# Reading a Nanobody Interface on an ADP-ribosylglycohydrolase, Residue by Residue

The target is an ADP-ribosylglycohydrolase, possibly one domain of it, from a family of enzymes that remove ADP-ribose from modified molecules. The binder is a nanobody, a single antibody domain that reaches its target through three loops, CDR1, CDR2 and CDR3. Everything said here about structure or binding is computed, and none of it has been measured.

Target sequence: MLGAVFGDIVGSAYEWNNVKRKNFPLHRSSTRYTDDSVMTLAVAKWLMEDLEHSEQGLINAMQQLGHAHPRAGYGGRFRKWLASNNPQPYNSWGNGSAMRVSPVALYATSLEESLELAKKSAIVTHNHPEGIKGALAVAECVFICKDADHLESAKEIIRSKIPQKYDYNLNRTLDEIRPNYSFDVSCQGSVPEAIIAFLESTSLEECVRNAISIGGDSDTIAAIACSIFAANKEWREEQLMSQFTKYLPDDLIRIMDKFEKLVYHNNPT

Starting nanobody sequence: QVQLVESGGGLVQAGGSLRLSCAASGFTVSDGNMAWYRQAPGKEREWVAAIYVLGDSTKYADSVKGRFTISRDNAKNTVYLQMNSLKPEDTAVYYCYVRYGKKYWGQGTQVTVSA

The predicted pose of the binder on its target:
């Protein structure tokens, strides 16, 4: 299972019923997949159908899966985009670009390719500078974690590079954020907090709990944080994530399984 | 270890046909995005055709559309490039390629099309 999909499913039950604590059930009667999972897997589908990495190929993959999953909980502007015969970017600064970006970083063979594909994945809808920046920052974090031998080394690189490159304040703690943090769907108001949730985490379960514990847009914050944490094969906790496959329909499972084979195989170089 | 071994190159007259083969080991060809590239003397390597992980979908460079066909045989773990109506400008070393976690290249097979 992809970390973004795992974080979305666990966080879905807390999106409209925020918690300000780490001790909560991972499974609830309201636990489901959302638009975060559908659009993450649309990006994965695109990469499995298009070696040219065309913007039109991405638009097609997003519209096909969006139409197949019409009740996933799309935002109003994005719902209009999905319905359009000639969809155009709508200058969004929302975190929807950052939530779906992780497959490009898992697929990429260099940081340069990760950032190029991340920009392409964002600009079909989220062509506002903050929307692009959020996607680039998450893709960079995912790539750093994927490429690292040790997760703690990846965290040190992220702490040193990401704040300066993307103008994000990562010098806050979750304990400082949690009391006053509220629902914010902007990249600049959620991506830094998702990265901090990742940085404070030593397991995938702790990562999803940390991300949800601050409240706000809980499924998206958890999707972003877990997409970064689970990028390293050693730390994915596959047994934990496998418990959440039951929340996905078969078409999304098939796309995800094929994408995982493409990016998570055990071939040494 | 992922390996790609091309075969089936050679000398052919203009208007003729060749079938290139790419035998794969270390992975299953249906699990990777597979392609053929070519490189003519003094030119950069260029993409020719691709066959993708999902649905055996295929794409072709404009210069080869209608003349070349990419396919795979999962039982033989092999990808093919059927080249018809060959032209002198198709003369190149042809490389098999896969994206499967990393990027892997074969060593290439020479195709020479005489006028």
């Amino acid at each position: 299972m992809l970390g973004a999909v795992f974080g979305d499913i666990v966080g879905s039950a807390y999106e409209w019923n925020n918690v300000k604590r780490k001790n909560f059930p991972l499974h609830r009667s309201s636990t489901r997949y959302t638009d975060d999972s559908v659009m993450t897997l649309a990006v994965a589908k695109w990469l499995m159908e298009d070696l040219e990495h065309s913007e039109q190929g991405l638009i097609n993959a997003m519209q096909q899966l969006g139409h197949a999953h019409p009740r996933a909980g799309y935002g109003g502007r994005f719902r209009k985009w999905l319905a359009s015969n000639n969809p155009q970017p709508y200058n969004s600064w929302g975190n929807g670009s950052a939530m779906r970006v992780s497959p490009v970083a898992l697929y990429a063979t260099s940081l340069e390719e990760s950032l190029e594909l991340a920009k392409k994945s964002a600009i079909v809808t989220h062509n506002h500078p903050e929307g692009i920046k959020g996607a680039l920052a998450v893709a960079e974090c995912v790539f750093i974690c994927k490429d690292a031998d040790h997760l703690e080394s990846a965290k040190e690189i992220i702490r040193s590079k990401i704040p300066q490159k993307y103008d994000y304040n990562l010098n806050r703690t979750l304990d400082e954020i949690r009391p006053n943090y509220s629902f914010d769907v902007s990249c600049q108001g959620s991506v830094p907090e998702a990265i901090i949730a990742f940085l404070e985490s030593t397991s995938l379960e702790e990562c999803v709990r940390n991300a949800i514990s601050i409240g706000g847009d809980s499924d998206t914050i958890a999707a972003i944080a877990c997409s970064i944490f689970a990028a390293n094969k050693e730390w994915r906790e596959e047994q934990l994530m496998s418990q959440f496959t039951k929340y996905l329909p078969d078409d999304l499972i098939r796309i995800m399984d094929k994408f995982e084979k493409l990016v998570y195989h055990n071939n040494p170089t | 270890q992922v390996q790609l071994v091309e075969s089936g190159g050679g000398l052919v007259q203009a208007g003729g046909s060749l079938r290139l083969s790419c035998a794969a080991s270390g992975f299953t060809v249906s699990d990777g995005n597979m392609a053929w590239y070519r490189q003519a003397p003094g030119k950069e390597r260029e993409w020719v055709a691709a066959i993708y992980v999902l649905g055996d979908s295929t794409k072709y460079a404009d210069s080869v559309k209608g003349r070349f066909t990419i396919s795979r045989d999962n039982a033989k773990n092999t990808v093919y490039l059927q080249m018809n109506s060959l032209k002198p400008e198709d003369t190149a070393v042809y490389y098999c390629y896969v994206r499967y976690g990393k990027k892997y290249w074969g060593q290439g097979t020479q195709v020479t099309v005489s006028a």

Residues are numbered sequentially along each chain, not by an antibody scheme.

How does the starting design sit? In the model, CDR2 lies along the target's Lys45–Leu51 stretch: Tyr52 covers Glu49, Asp50 and Leu51, while Val53 and Leu54 pair with Met48 through their backbones. Asn33 of CDR1 hydrogen-bonds to the backbone of the target's Leu47. From CDR3, Arg99 reaches the target's Tyr107 and forms a salt bridge with Glu113, which Lys103 also contacts. The CDR3 tip, Tyr100 and Gly101, runs beside the target's Leu262 and His265.

## The CDR3 tip beside His265

What happens if one long, positively charged side chain replaces another at the tip of CDR3? Lys102 makes only light contact with the target's Thr109 and His265, and the substitution is K102R.

The change is predicted to be neutral, so the starting design remains the running best. Arg102 grazes Thr109 and Asn267 instead. Charge is conserved and neither side chain is firmly engaged, which probably explains why so little changes.

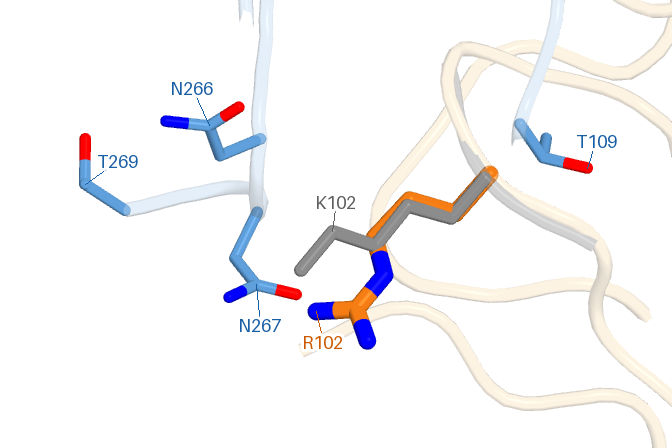
Close-up of K102R, with the old side chain in gray, the new one in orange and the target's Thr109, Asn266, Asn267 and Thr269 in blue. These views use one predicted model apiece and draw its polar contacts as dashes; a bond that most other predictions lack is treated as absent in the text.

Can the neighboring glycine carry a side chain? Gly101 has none to offer; it meets the target through its backbone, with hydrogen bonds to Leu262 and His265. The substitution is G101R.

This variant is predicted to stabilize the complex, and it becomes the running best. Arg101 keeps the backbone pairing with Leu262, while its side chain lies against His265 and hydrogen-bonds to that residue's backbone. Tyr100 loses its own backbone bond to His265. The likely benefit is simply that a long, polar side chain now occupies a surface that glycine left uncovered.

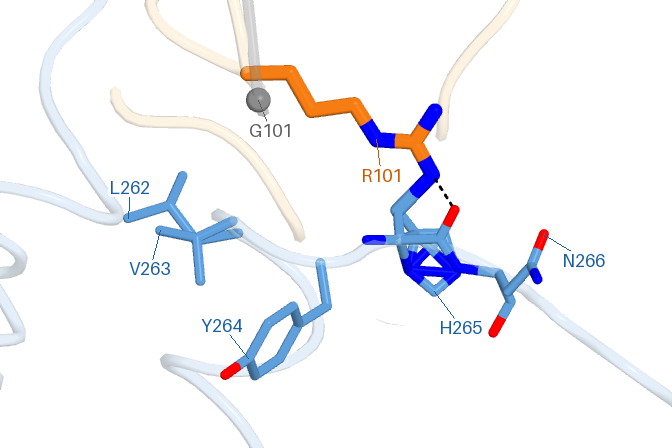
Close-up of G101R, showing the target's Leu262, Val263, Tyr264, His265 and Asn266.

Does that position need arginine in particular, or would a compact, rigid residue serve? R101P removes the side chain that rests on His265 and bonds to its backbone, along with a backbone hydrogen able to pair with Leu262.

The predicted effect is neutral, and Arg101 stays in the running best. Pro101 still rests against His265, and Tyr100 picks up a hydrogen bond to the same residue. Yet several other contacts disappear: Leu54's backbone pairing with Met48, Arg99's hydrogen bond to Tyr107 and Lys103's salt bridge with Glu113. Those losses would suggest a poorer result, so the contacts do not fully explain this one.

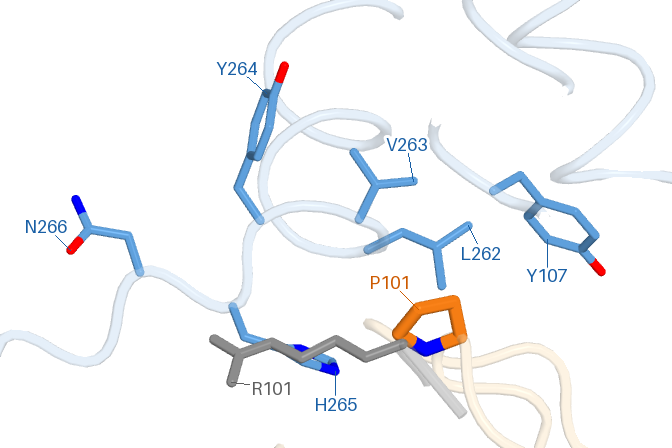
Close-up of R101P, showing the target's Tyr107, Leu262, Val263, Tyr264, His265 and Asn266.

## From CDR1 into CDR2

Is there room for a charged side chain in CDR1? Gly32 sits close to the target's Leu262 but makes only slight contact. The substitution is G32E.

The modelled interface deteriorates greatly, and the running best is unchanged. The prediction no longer settles on a dependable placement for the variant, so no new contacts can be read from it. A plausible cause is bulk and charge arriving where the smallest residue had been sitting beside a greasy leucine.

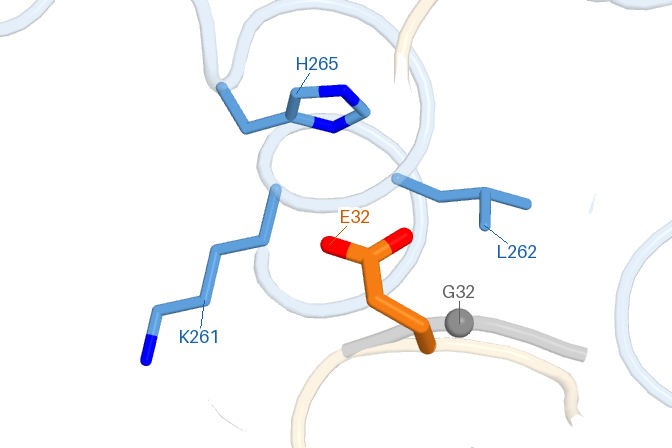
Close-up of G32E, showing the target's Lys261, Leu262 and His265.

Does a lysine at the far end of CDR2 matter if it only brushes the target? Lys59 lies near the target's Asp50, and K59V replaces it with a shorter, uncharged residue.

Affinity is expected to fall sharply, and Lys59 stays. Val59 keeps no lasting contact with the target. Light as the original contact appears, lysine's positive charge suits the acidic Asp50, and valine offers nothing comparable; that is the probable reason.

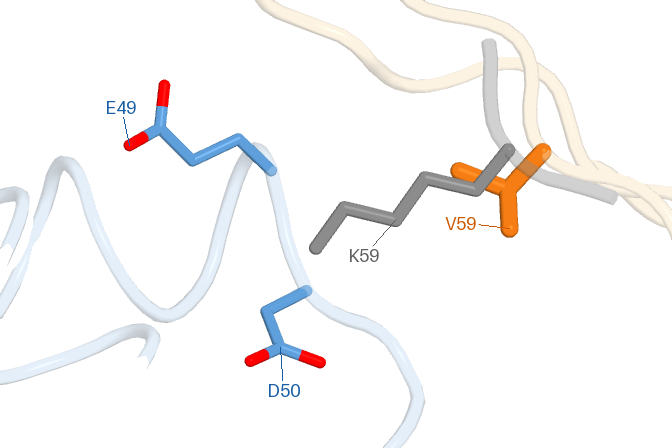
Close-up of K59V, showing the target's Glu49 and Asp50.

What does a proline do in the middle of CDR2? Val53 rests against the target's Met48 and Lys258, and V53P swaps it for a residue with a more restricted backbone.

The substitution is predicted to be beneficial, and the variant becomes the new running best, now carrying both Arg101 and Pro53. Pro53 itself touches Met48 and Lys258 less than valine did, and Leu54 gives up its backbone bond to Met48. The gains lie nearby: Ser30's backbone bonds to Lys258, Asp31 forms a salt bridge with the same lysine, and Leu54 reaches Ile255. Proline's rigidity may favor a loop shape that allows these contacts, though the model cannot prove it.

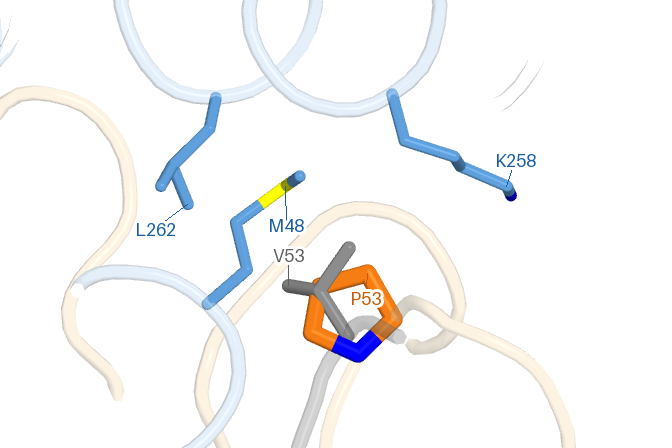
Close-up of V53P, showing the target's Met48, Lys258 and Leu262.

If proline is tolerated at 53, is it also tolerated next door? Leu54 nestles among the target's Lys45, Met48, Ile255 and Lys258, and L54P puts a proline there.

This time the complex is predicted to be strongly destabilized, and Leu54 is retained. The variant has no reliably predicted position on the target. Proline is smaller and stiffer than leucine, so it probably cannot fill the same greasy space.

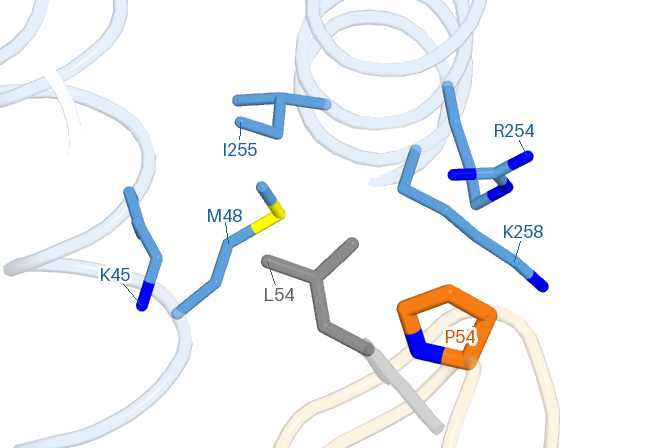
Close-up of L54P, with the variant laid onto the earlier design's pose and the target's Lys45, Met48, Arg254, Ile255 and Lys258 shown.

## CDR3 between Tyr107 and Leu262

Which part of a tyrosine counts, the ring or the hydroxyl? Tyr100 makes light contact with the target's Lys261 and Leu262, and Y100F removes only the hydroxyl.

The result is predicted to be neutral, with the running best left as it is. Phe100 settles against Leu262. The hydroxyl therefore seems dispensable here, as might be expected when the neighbor is a nonpolar leucine.

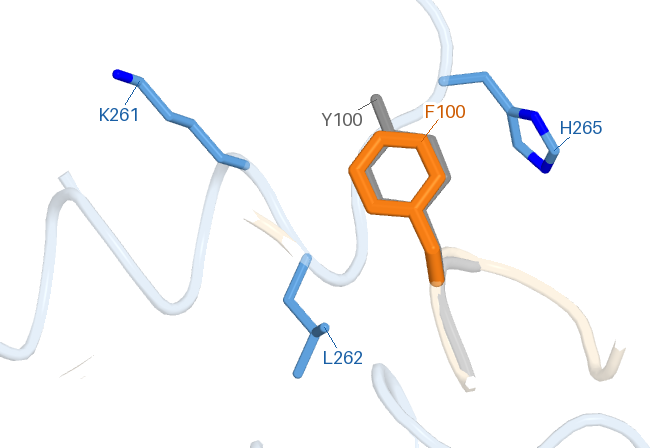
Close-up of Y100F, showing the target's Lys261, Leu262 and His265.

Could a greasy residue replace the arginine that reaches deepest into the contact network? Arg99 lies against the target's Leu51 and Tyr107, hydrogen-bonds to Tyr107's side chain and backbone, and forms a salt bridge with Glu113. The substitution is R99L.

The variant is predicted to be highly deleterious, so Arg99 remains. Leu99 still covers Tyr107 and gains Leu262, but the hydrogen bonds and the salt bridge are gone, and Leu54 loses its contact with Lys258. An uncharged side chain cannot answer Glu113's negative charge, which likely accounts for much of the drop.

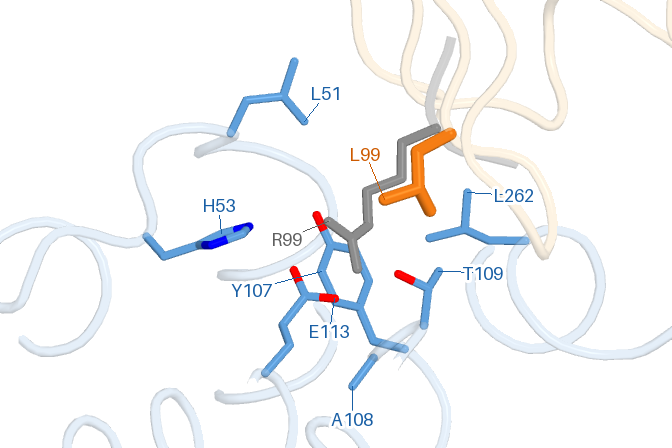
Close-up of R99L, showing the target's Leu51, His53, Tyr107, Ala108, Thr109, Glu113 and Leu262.

## The base of CDR1 and the CDR3 tip

How much can a single methyl group matter? Ala35, at the end of CDR1, only just meets the target's Leu51, and A35G trims that methyl away.

Affinity is expected to be reduced by a wide margin, and the alanine is kept. Gly35 has no stable contact with the target. Asn33 shifts onto Leu262 and the binder's Ala50 onto Leu51, while Ser30's backbone bond to Lys258 is lost. These modest exchanges hardly explain so large an effect; glycine's added flexibility may contribute.

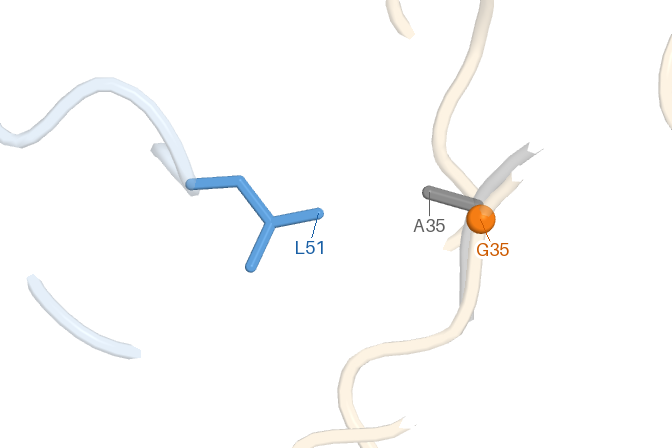
Close-up of A35G, showing the target's Leu51.

If position 100 can do without a hydroxyl, can it also do without a ring? Tyr100 still makes only light contact with Lys261 and Leu262, and Y100N replaces it with a small, polar residue.

The modelled interface deteriorates markedly, and Tyr100 stays in place. Asn100 does sit against Leu262, but Ser30's backbone bond to Lys258 and Arg99's hydrogen bond to Tyr107 both vanish. Set beside the neutral phenylalanine, this suggests that the aromatic ring is the feature worth keeping.

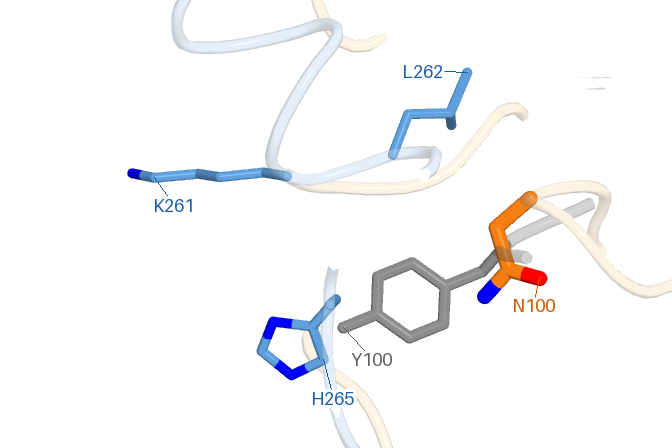
Close-up of Y100N, showing the target's Lys261, Leu262 and His265.

What if the side chain at 101 is cut short? In the running best, Arg101 spreads over the target's Val263, Tyr264 and His265 while its backbone pairs with Leu262. The substitution is R101S.

The variant is predicted to destabilize the complex, and Arg101 is kept. The backbone pairing with Leu262 survives, but the side-chain coverage does not, although Tyr100 moves onto His265. Serine is probably too short to cover this surface. Proline at the same position did keep contact with His265, which fits its milder result.

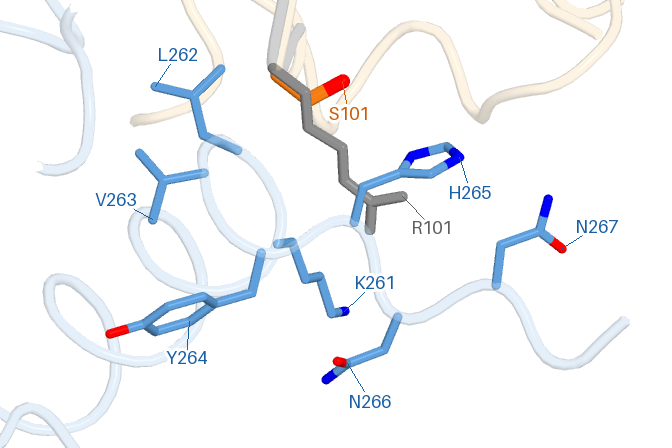
Close-up of R101S, showing the target's Lys261, Leu262, Val263, Tyr264, His265, Asn266 and Asn267.

Does position 102 need a positive charge at all? Lys102 grazes the target's Thr109, and K102N exchanges it for a shorter, neutral residue.

No real change is predicted, and the running best stands. Asn102 touches Thr109 just as lightly, while Arg101 gains a hydrogen bond to His265. Since arginine is neutral here too, neither charge nor length appears important at this position.

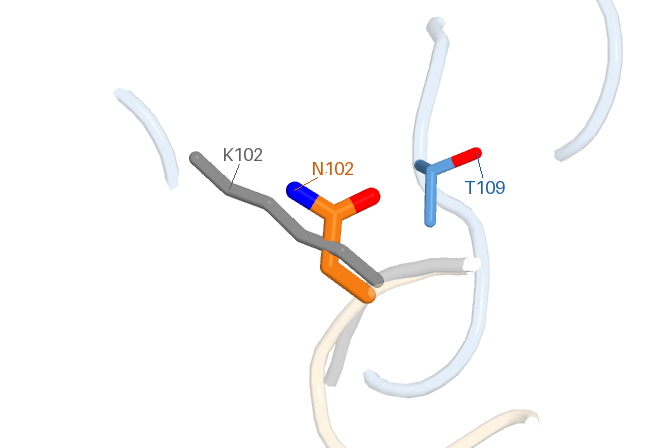
Close-up of K102N, showing the target's Thr109.

## CDR2 along Met48 to Leu51

Would a larger aromatic residue hold this stretch better? Tyr52 covers the target's Met48, Glu49, Asp50 and Leu51 and hydrogen-bonds to the backbone of Leu51. The substitution is Y52W.

It is predicted to be strongly deleterious, leaving Tyr52 in the running best. Trp52 covers the same four residues but loses the bond to Leu51. Asn33 moves onto Leu262, while Lys59 loses its bond to Glu49's backbone and Arg99 its contact with Leu51. Tryptophan's greater bulk probably disturbs a site that tyrosine fits.

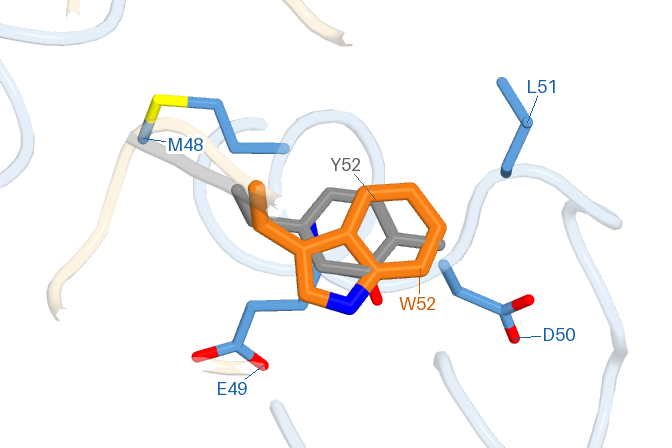
Close-up of Y52W, showing the target's Met48, Glu49, Asp50 and Leu51.

Is the pocket around position 54 open to a bigger greasy side chain? Leu54 fits among Lys45, Met48, Ile255 and Lys258 of the target, and L54F enlarges it.

The complex is expected to lose much of its affinity, so leucine stays. Phe54 trades Lys45 for Arg254 and keeps the other three neighbors. The contact list alone would not predict so large a loss; the flat, bulkier ring may simply fit poorly.

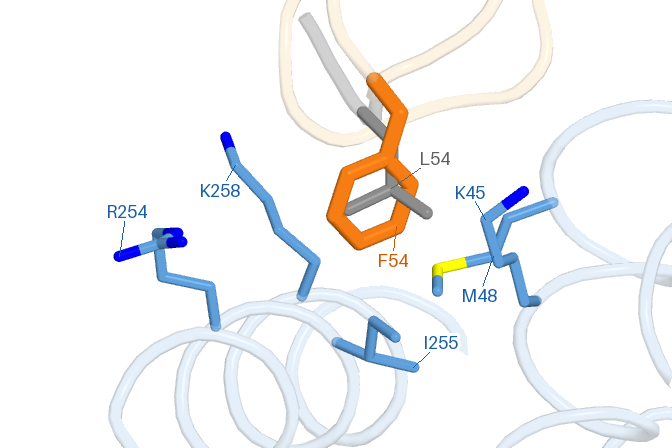
Close-up of L54F, showing the target's Lys45, Met48, Arg254, Ile255 and Lys258.

## Arg99 and Ala35 around Leu51

Does a branched greasy residue fare differently from leucine at position 99? Arg99 still joins Leu51, Tyr107 and Glu113 of the target, and R99I is the substitution.

A large deterioration is predicted, and Arg99 is retained. Ile99 keeps its contact with Leu51 and Tyr107, but every hydrogen bond and the salt bridge are lost, and the binder's Tyr97 comes away from Leu51. As with leucine, nonpolar contact does not seem to make up for the missing charge.

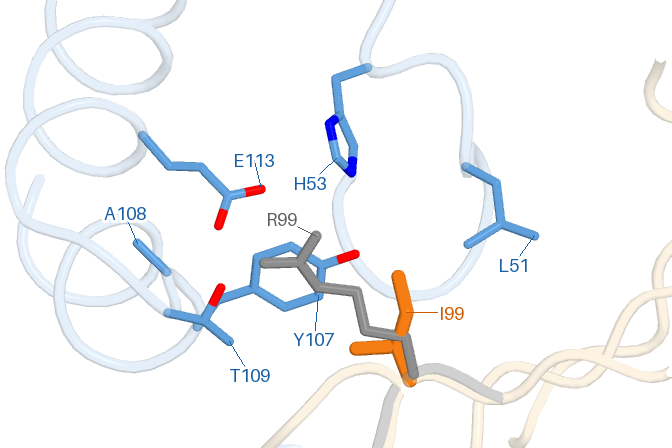
Close-up of R99I, showing the target's Leu51, His53, Tyr107, Ala108, Thr109 and Glu113.

And can the small residue at 35 become acidic? Ala35 lightly meets the target's Leu51, and A35D adds size and negative charge together.

The substitution is predicted to be severely deleterious, and Ala35 stays. The variant's placement on the target cannot be predicted with any assurance. A charged group beside a nonpolar leucine is a likely problem, with the extra size perhaps adding to it.

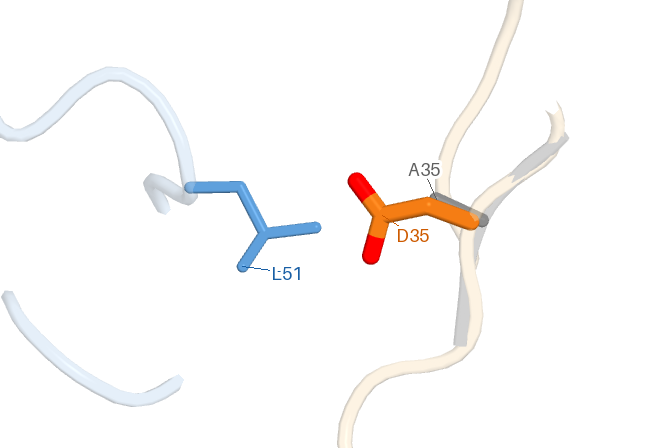
Close-up of A35D, with the variant laid onto the earlier design's pose and the target's Leu51 shown.

## What this target wants from a binder

Which design comes out best overall? It is the starting nanobody with G101R/V53P, predicted to be far better than the start, with a confidently modelled interface.

Final nanobody sequence: QVQLVESGGGLVQAGGSLRLSCAASGFTVSDGNMAWYRQAPGKEREWVAAIYPLGDSTKYADSVKGRFTISRDNAKNTVYLQMNSLKPEDTAVYYCYVRYRKKYWGQGTQVTVSA

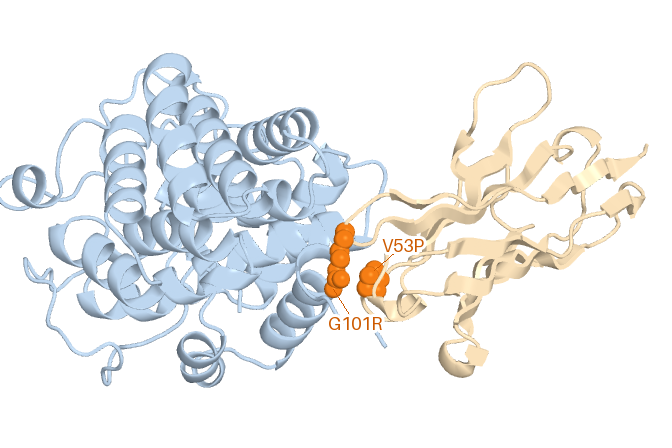
The whole final complex, with the target in pale blue, the binder in pale orange and the side chains that differ from the start as orange spheres.

Which positions carry the interface, and what does each need? The predictions favor arginine at 99, where a positive charge meets Glu113 and hydrogen bonds reach Tyr107; leucine and isoleucine both fail to replace it. They favor leucine at 54, since proline and phenylalanine are both much worse, and tyrosine at 52 over the bulkier tryptophan. Lysine at 59 suits the acidic Glu49–Asp50 stretch, though only valine tests it.

At 100, an aromatic ring matters more than its hydroxyl. At 101, a side chain that covers His265 is favored: arginine improves on glycine, proline matches arginine in an earlier background, and serine falls short. Proline at 53 is favored over valine, perhaps by helping CDR1 reach Lys258. Position 102 is permissive.

What should be avoided? The predictions advise against adding acidic bulk at 32 or 35, against trimming Ala35 to glycine, and against assuming that more greasy surface always helps. Contacts that look slight, such as those of Lys59 and Ala35, can still matter greatly in the model. Whether any of these designs truly binds remains unknown.